Engineer: The site on our target, the NPH3 domain of the Arabidopsis thaliana BTB/POZ domain-containing protein At3g49900, mixes greasy helical surfaces with charged side chains, amides and an exposed loop backbone. A binder has to cover the grease while compensating any polar group it takes away from water.

The target sequence is: LPAGDFNVVADAVQQRFPRHDLLYRIVDAYVKEHDGEMTEEEKVQICNSIDCDKLSPPLLLHAVQNPKMPLRFIVRAMLQEQLN

The starting minibinder, 93 residues long, is: SIDGLTPEEMKDLEISLLGGLFDIHRKMQKKQVKKKYKDSKIRKELLKQVDKRNKELFELYKKQLEKLSEEHPQGVFTKEEIQAMIKFNKANQ

Modelled complex:
């Protein structure tokens, strides 16, 4: 599934669900499956659908320590960790 | 104010702010280890692993930031993101 089509689906999920744990797991799997095939910009775009304030504490910790995620997302996750 | 920084100065600022975020995260993790584990052998080993993993992740993201800085001489992060990182670092000193 191309990243652009994935982003359309992810944006729809973002607006409908109060929790993003499933969305995060799906995005994590997508990035891992396409490792080496995605630009940094593409990774940033698919991660933009994830709202870090909607992640459970265990998944927020996982996100902060996830080396496959783009820098901008890791910073957002760390800033959210302080707010919790 | 971040206005008027050279590309090198902006890179150095962004690296410093990122380092602060990782240092605060490292300290938070170490506090949780100390609360959860009372056995001094297990606690000491877990604290070492926290420090090691934090260093590895920071070095990974520092390299990514340095590469992105070459493509974005005016800065990788937005002004709003930089201000949020500054506030975060100050609140946890």
């Amino acid at each position: 599934l191309p990243a652009g089509d994935f982003n359309v689906v992810a944006d729809a999920v973002q607006q409908r669900f109060p929790r993003h744990d499933l969305l995060y797991r799906i995005v994590d799997a997508y990035v891992k499956e396409h490792d080496g095939e995605m630009t940094e910009e593409e990774k940033v775009q698919i991660c933009n659908s994830i709202d870090c304030d909607k992640l459970s504490p265990p998944l927020l910790l996982h996100a902060v320590q996830n080396p496959k995620m783009p820098l901008r997302f890791i910073v957002r996750a760390m800033l959210q960790e302080q707010l919790n | 104010s971040i206005d008027g920084l050279t590309p090198e100065e902006m890179k150095d600022l962004e690296i410093s702010l990122l380092g602060g975020l990782f240092d605060i995260h490292r300290k938070m993790q170490k506090k949780q280890v100390k609360k959860k584990y009372k056995d001094s052998k297990i606690r000491k080993e877990l604290l070492k692993q926290v420090d090691k993993r934090n260093k590895e992740l920071f070095e990974l993201y520092k390299k990514q930031l340095e590469k992105l800085s070459e493509e974005h001489p005016q800065g990788v992060f937005t002004k709003e993101e930089i201000q949020a990182m500054i506030k975060f670092n100050k609140a946890n000193q």

How do they meet?

Analyst: Every structure and outcome here is computed, not measured. The binder's first helix lies against target Met78 and its neighbors, the second runs along the loop around target Pro67, and the third reaches target Arg72, Val75 and Leu79. Each trial mutates the best binder so far, called the reference, and is compared with it. Residues are the binder's unless I assign them to the target.

Engineer: Estimate whether isoleucine in place of His25, with leucine in place of Asn92, improves, impairs or maintains binding.

Analyst: It likely impairs binding severely. In the reference, His25 on the first helix touches target Val64 and Met78 and hydrogen bonds to target Gln65 and Glu81, while Asn92 on the third bonds to target Gln82. Neither new side chain can hydrogen bond, a plausible cause, but the variant cannot be placed reliably, so its contacts are unknown.

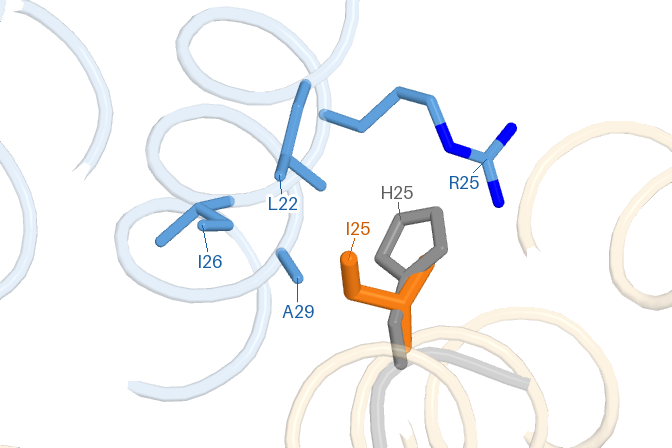
Isoleucine (orange) in place of His25 (gray), with the old binder laid onto the new pose and target Leu22, Arg25, Ile26 and Ala29 in blue. These views use one predicted model apiece and draw its polar contacts as dashes; the text goes by what most predictions agree on, which may be fewer bonds.

Engineer: Does glutamine in place of Arg53, with phenylalanine in place of Leu60, reduce affinity?

Analyst: No, predicted affinity stays about level, and the reference stands. On the second helix, position 53 loses its hydrogen bond to the backbone of target Gln65, while phenylalanine rests on target Pro67 as leucine does. The arginine's bond appears dispensable.

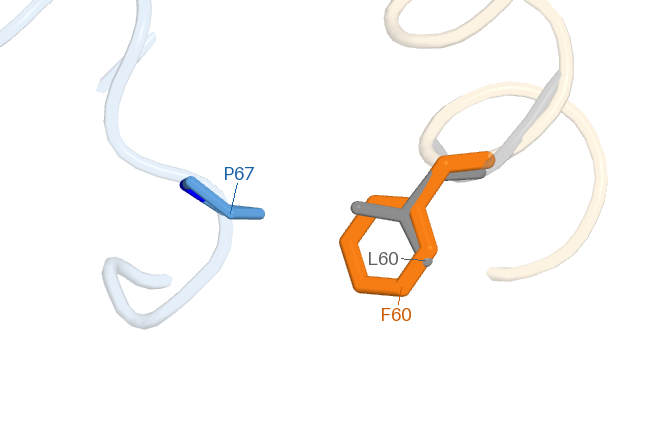
Phenylalanine in place of Leu60, with target Pro67.

Engineer: True or false: leucine in place of Ile24, glutamine in place of Arg53 and asparagine in place of Tyr61 would together favor binding.

Analyst: True, by prediction, and this becomes the reference. Leu24 gains a contact with target Gln82, and Gln53 hydrogen bonds to target Gln65. Tyr61 bonds to the backbone of target Asn66 and Met69 and touches target Pro67, Leu71 and Ile74; asparagine keeps only the Leu71 contact. Further along, however, Gln64 now bonds to target Glu40 and Leu68 reaches target Leu71. Perhaps removing the ring lets the second helix settle differently, though the three mutations share the credit.

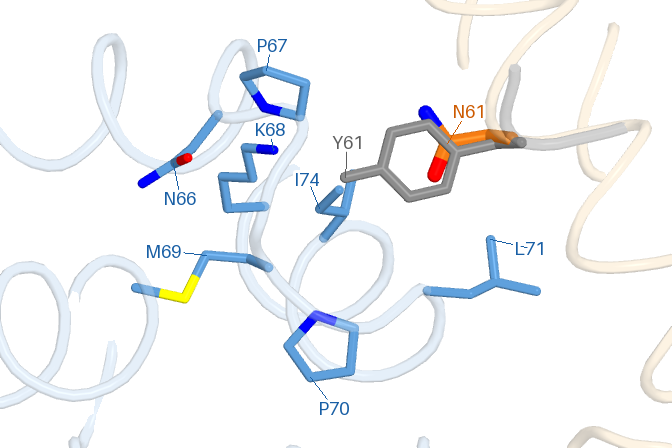
Asparagine in place of Tyr61, with target Asn66, Pro67, Met69, Leu71 and Ile74.

Engineer: Is histidine in place of Leu60, with valine in place of Phe88, an improvement?

Analyst: Yes, a slight predicted improvement, and both carry forward. Leu60 only grazes target Pro67, whereas histidine sits against it and hydrogen bonds to its backbone. On the third helix, valine keeps the phenylalanine's contacts with target Leu79 and Gln82 but gives up target Leu83, and Met85 now reaches target Leu79 too. Either mutation could be responsible.

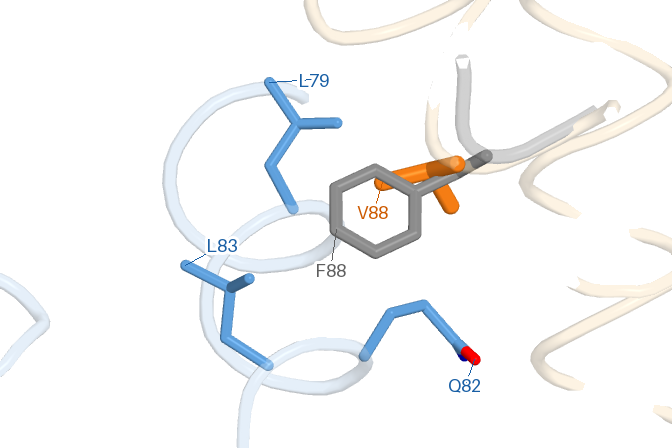
Valine in place of Phe88, with target Leu79, Gln82 and Leu83.

Engineer: What happens to binding with isoleucine in place of His60, valine in place of Met85 and tyrosine in place of Val88?

Analyst: It likely goes down. Isoleucine cannot make histidine's bond to the loop. The long, flexible Met85 spans target Val75 and Leu79, while valine scarcely reaches the latter. Tyr88 keeps the same partners as Val88. Thinner packing may explain the decline, but no mutation is isolated.

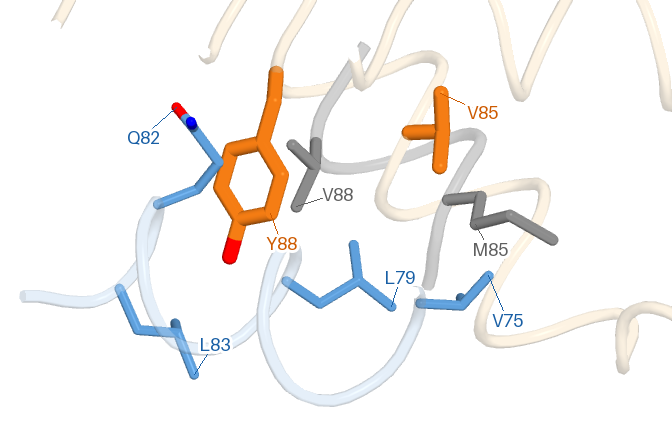
Tyrosine in place of Val88 and valine in place of Met85, with target Val75, Leu79, Gln82 and Leu83.

Engineer: Is glutamate in place of Ser16, with isoleucine in place of Leu24, bad news for binding?

Analyst: Neither good nor bad, as modelled, so neither is kept. Position 16 has no lasting target contact in either form. Isoleucine only brushes target Gln82, where leucine sits against it, suggesting that this contact counts for little alone.

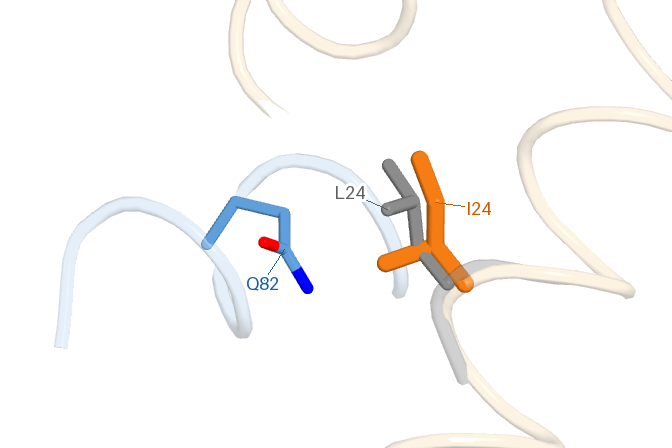
Isoleucine in place of Leu24, with target Gln82.

Engineer: Estimate the effect of glycine in place of Ser40 and asparagine in place of Leu47.

Analyst: They likely maintain binding, and the reference stays. Both second-helix positions lie off the interface before and after. Glycine and asparagine generally suit helices poorly, but no cost shows here.

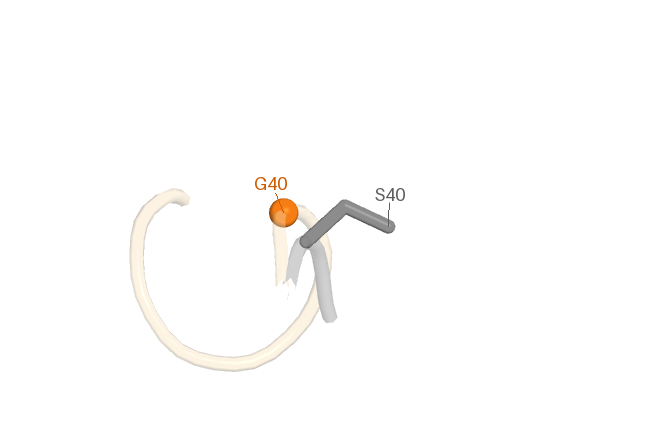
Glycine in place of Ser40, with no target residue close enough to draw.

Engineer: Does leucine in place of Gln29, with phenylalanine in place of His60, reduce affinity?

Analyst: No, computed affinity is about the same, and neither carries forward. Gln29 on the first helix skims target Leu61, Gln65 and Glu81; leucine settles on the first of these. Phenylalanine still covers target Pro67 but lacks the backbone bond. Either the changes offset each other or both matter little.

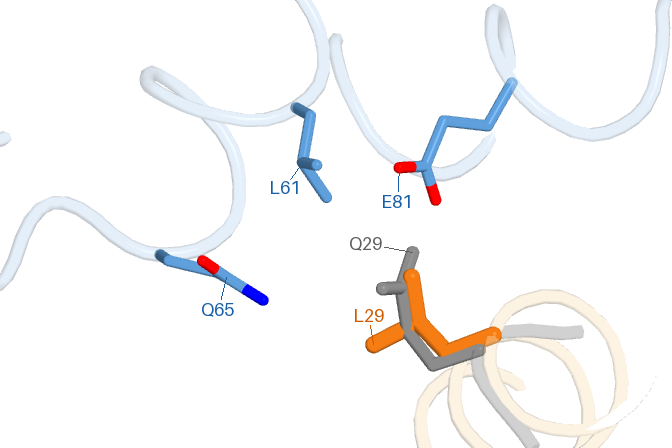
Leucine in place of Gln29, with target Leu61, Gln65 and Glu81.

Engineer: True or false: glutamine in place of His25, with alanine in place of Asn61, would favor binding.

Analyst: False; the pair is predicted to disfavor it. Though polar, glutamine reproduces neither of histidine's hydrogen bonds to target Gln65 and Glu81, and keeps only the contact with target Met78. Alanine hardly reaches target Leu71, and His60 loses its bond to the loop. Histidine's geometry may matter, alanine may be too small, or both.

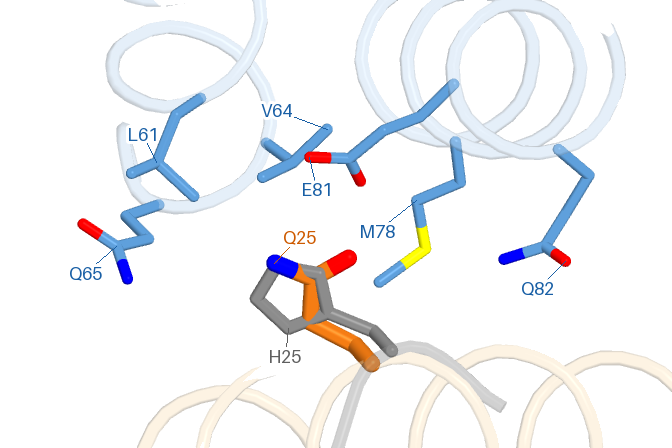
Glutamine in place of His25, with target Val64, Gln65, Met78 and Glu81.

Engineer: Is the variant with tyrosine in place of Leu18, glutamine in place of Leu68 and aspartate in place of the binder's Glu81 an improvement?

Analyst: No; predicted binding is neither better nor worse, so the reference holds. Both leucines touch target Leu71, whereas Tyr18 meets target Val75 and Met78, and Gln68 meets target Glu40. The shorter acid moves its salt bridge from target Arg72 to target Arg76. The exchanges appear roughly even.

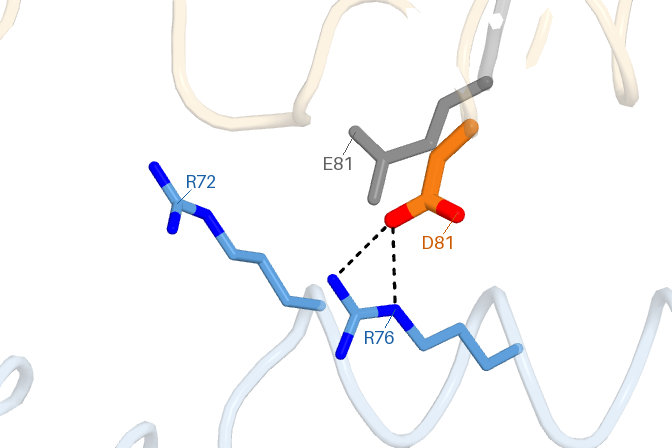
Aspartate in place of binder Glu81, with target Arg72 and Arg76.

Engineer: What happens with leucine in place of Gln29 and, again, aspartate in place of the binder's Glu81?

Analyst: Binding likely stays put, as does the reference. Leucine again turns a glancing contact into packing against target Leu61, and aspartate again trades target Arg72 for target Arg76. With two arginines nearby, either length of acid seems able to find a partner.

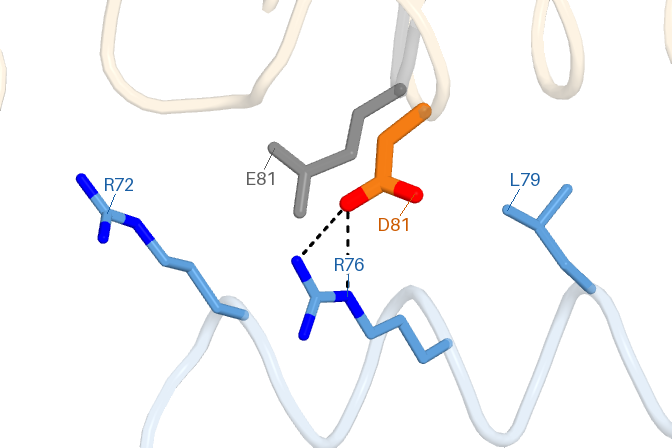
Aspartate in place of binder Glu81, with target Arg72, Arg76 and Leu79.

Engineer: Is tyrosine in place of Asn61, with phenylalanine in place of Val88, bad news?

Analyst: Yes, it is bad news for predicted binding. Tyrosine recovers its backbone bonds and broad contact with the target loop, and phenylalanine regains target Leu83. But Leu68 leaves target Leu71, Met85 leaves target Val75, and Gln53 loses its bond to target Gln65. I infer that one or both rings gain contacts at their neighbors' expense.

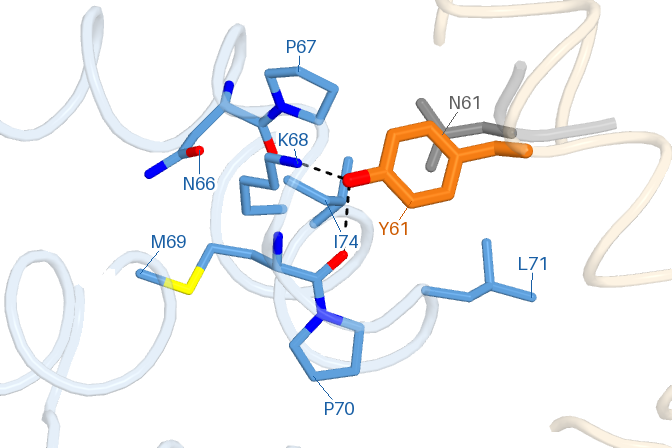
Tyrosine in place of Asn61, with target Asn66, Pro67, Met69, Leu71 and Ile74.

Engineer: Estimate the effect of lysine in place of Gln64 and glutamate in place of Gln83.

Analyst: They likely improve binding slightly, and both enter the reference. Gln64 has no stable partner by this stage, whereas lysine hydrogen bonds to the backbone of target Pro67 and Met69. Its long chain and terminal amine suit exposed carbonyl oxygens. Position 83 stays off the target, making lysine the likelier cause, although it is not tested alone.

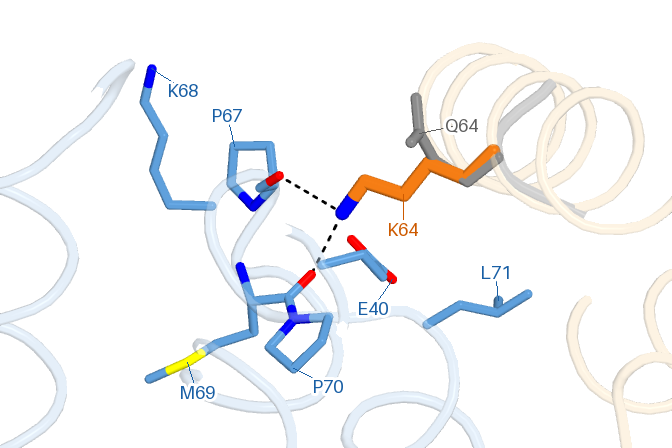
Lysine in place of Gln64, with target Glu40, Pro67, Met69 and Leu71.

Engineer: Do isoleucine in place of Leu24, tyrosine in place of His25 and phenylalanine in place of His60 reduce affinity?

Analyst: Yes, they are expected to reduce it. Tyrosine touches target Leu61, Val64, Met78 and Glu81 but loses histidine's hydrogen bonds. Ile24 loosens from target Gln82, and Phe60 drops the bond to target Pro67. Those last two mutations are tolerated in earlier trials, so suspicion falls on position 25, where extra packing seems a poor substitute for polar pairing.

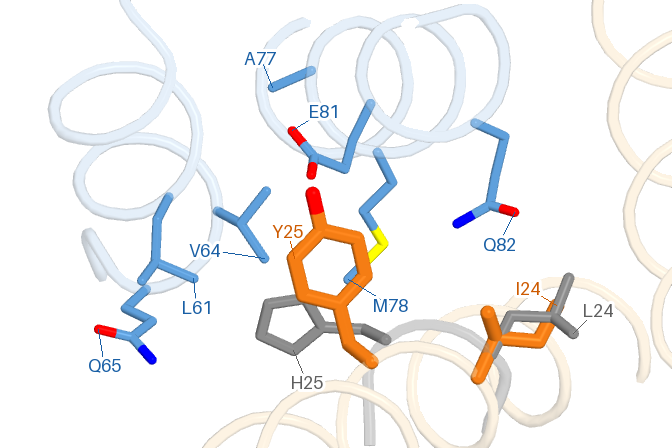
Tyrosine in place of His25 and isoleucine in place of Leu24, with target Val64, Gln65, Met78, Glu81 and Gln82.

Engineer: True or false: threonine in place of Leu24, with leucine in place of Val88, would favor binding.

Analyst: False; modelled binding is essentially unaffected, and neither is kept. Threonine preserves the contact with target Gln82. Leu88 stays on target Leu79 and exchanges target Gln82 for Leu83, so either aliphatic side chain seems to fit.

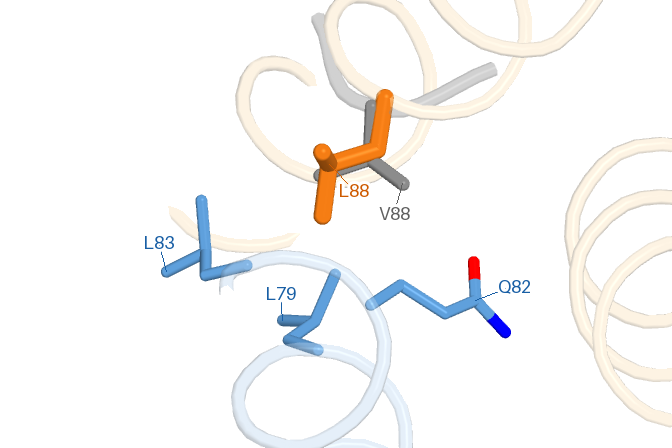
Leucine in place of Val88, with target Leu79, Gln82 and Leu83.

Engineer: Is leucine in place of Gln29, with asparagine in place of His72, an improvement?

Analyst: No; the prediction is neither better nor worse. Here leucine, like glutamine, only skims target Leu61 and Gln65. In the binder's loop, asparagine loses histidine's faint contact with target Glu41. Both positions look peripheral.

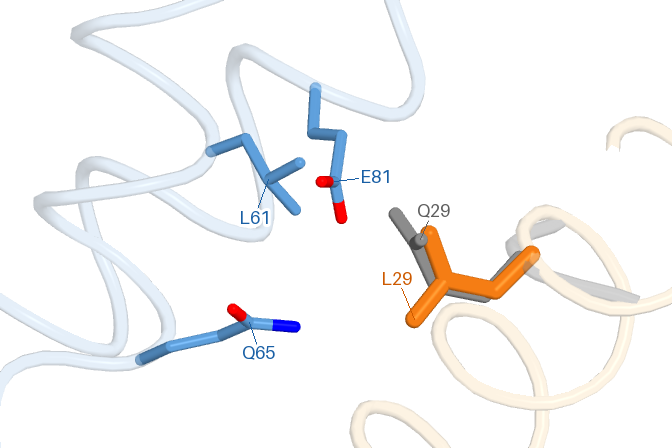
Leucine in place of Gln29, with target Leu61, Gln65 and Glu81.

Engineer: What happens with serine in place of Thr6 and phenylalanine in place of His60?

Analyst: Binding likely stays put. Position 6, in a loop, engages the target in neither form. Phenylalanine keeps the contact with target Pro67, and although positions 60 and 64 both lose their bonds to its backbone, Lys64 gains packing against target Leu71. Histidine's bond here seems optional.

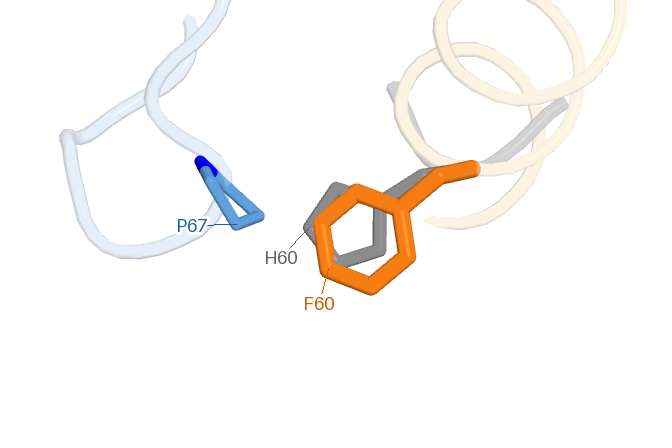
Phenylalanine in place of His60, with target Pro67.

Engineer: Which design comes out best overall?

Analyst: The one carrying Leu24, Gln53, His60, Asn61, Lys64, Glu83 and Val88. It is predicted to bind far better than the start, with a confidently modelled interface.

Its sequence is: SIDGLTPEEMKDLEISLLGGLFDLHRKMQKKQVKKKYKDSKIRKELLKQVDKQNKELFEHNKKKLEKLSEEHPQGVFTKEEIEAMIKVNKANQ

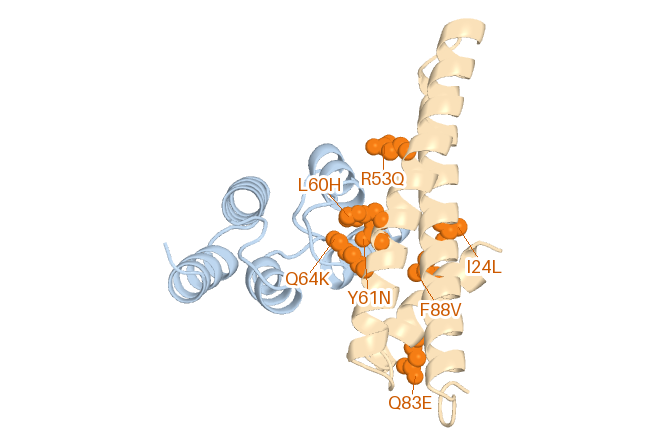
The whole final complex, with the target pale blue, the binder pale orange and side chains that differ from the start as orange spheres.

Engineer: What does this target want from a binder?

Analyst: The predictions favor a hydrophobic face over target Leu71, Val75, Met78 and Leu79, supplied here by Leu18, Leu21, Phe22, Leu65, Leu68, Phe77 and Met85. Around it, they favor histidine at 25 for target Gln65 and Glu81, histidine or phenylalanine at 60 against target Pro67, and probably lysine at 64 for the loop backbone. Either acid at binder position 81 finds a target arginine, and positions 24 and 29 are forgiving.

They also favor moderate size, with asparagine at 61 and valine or leucine at 88. The choices to avoid, each inferred from combined mutations, are replacing His25, putting large aromatic rings at 61 or 88, and trimming Asn61 to alanine or Met85 to valine.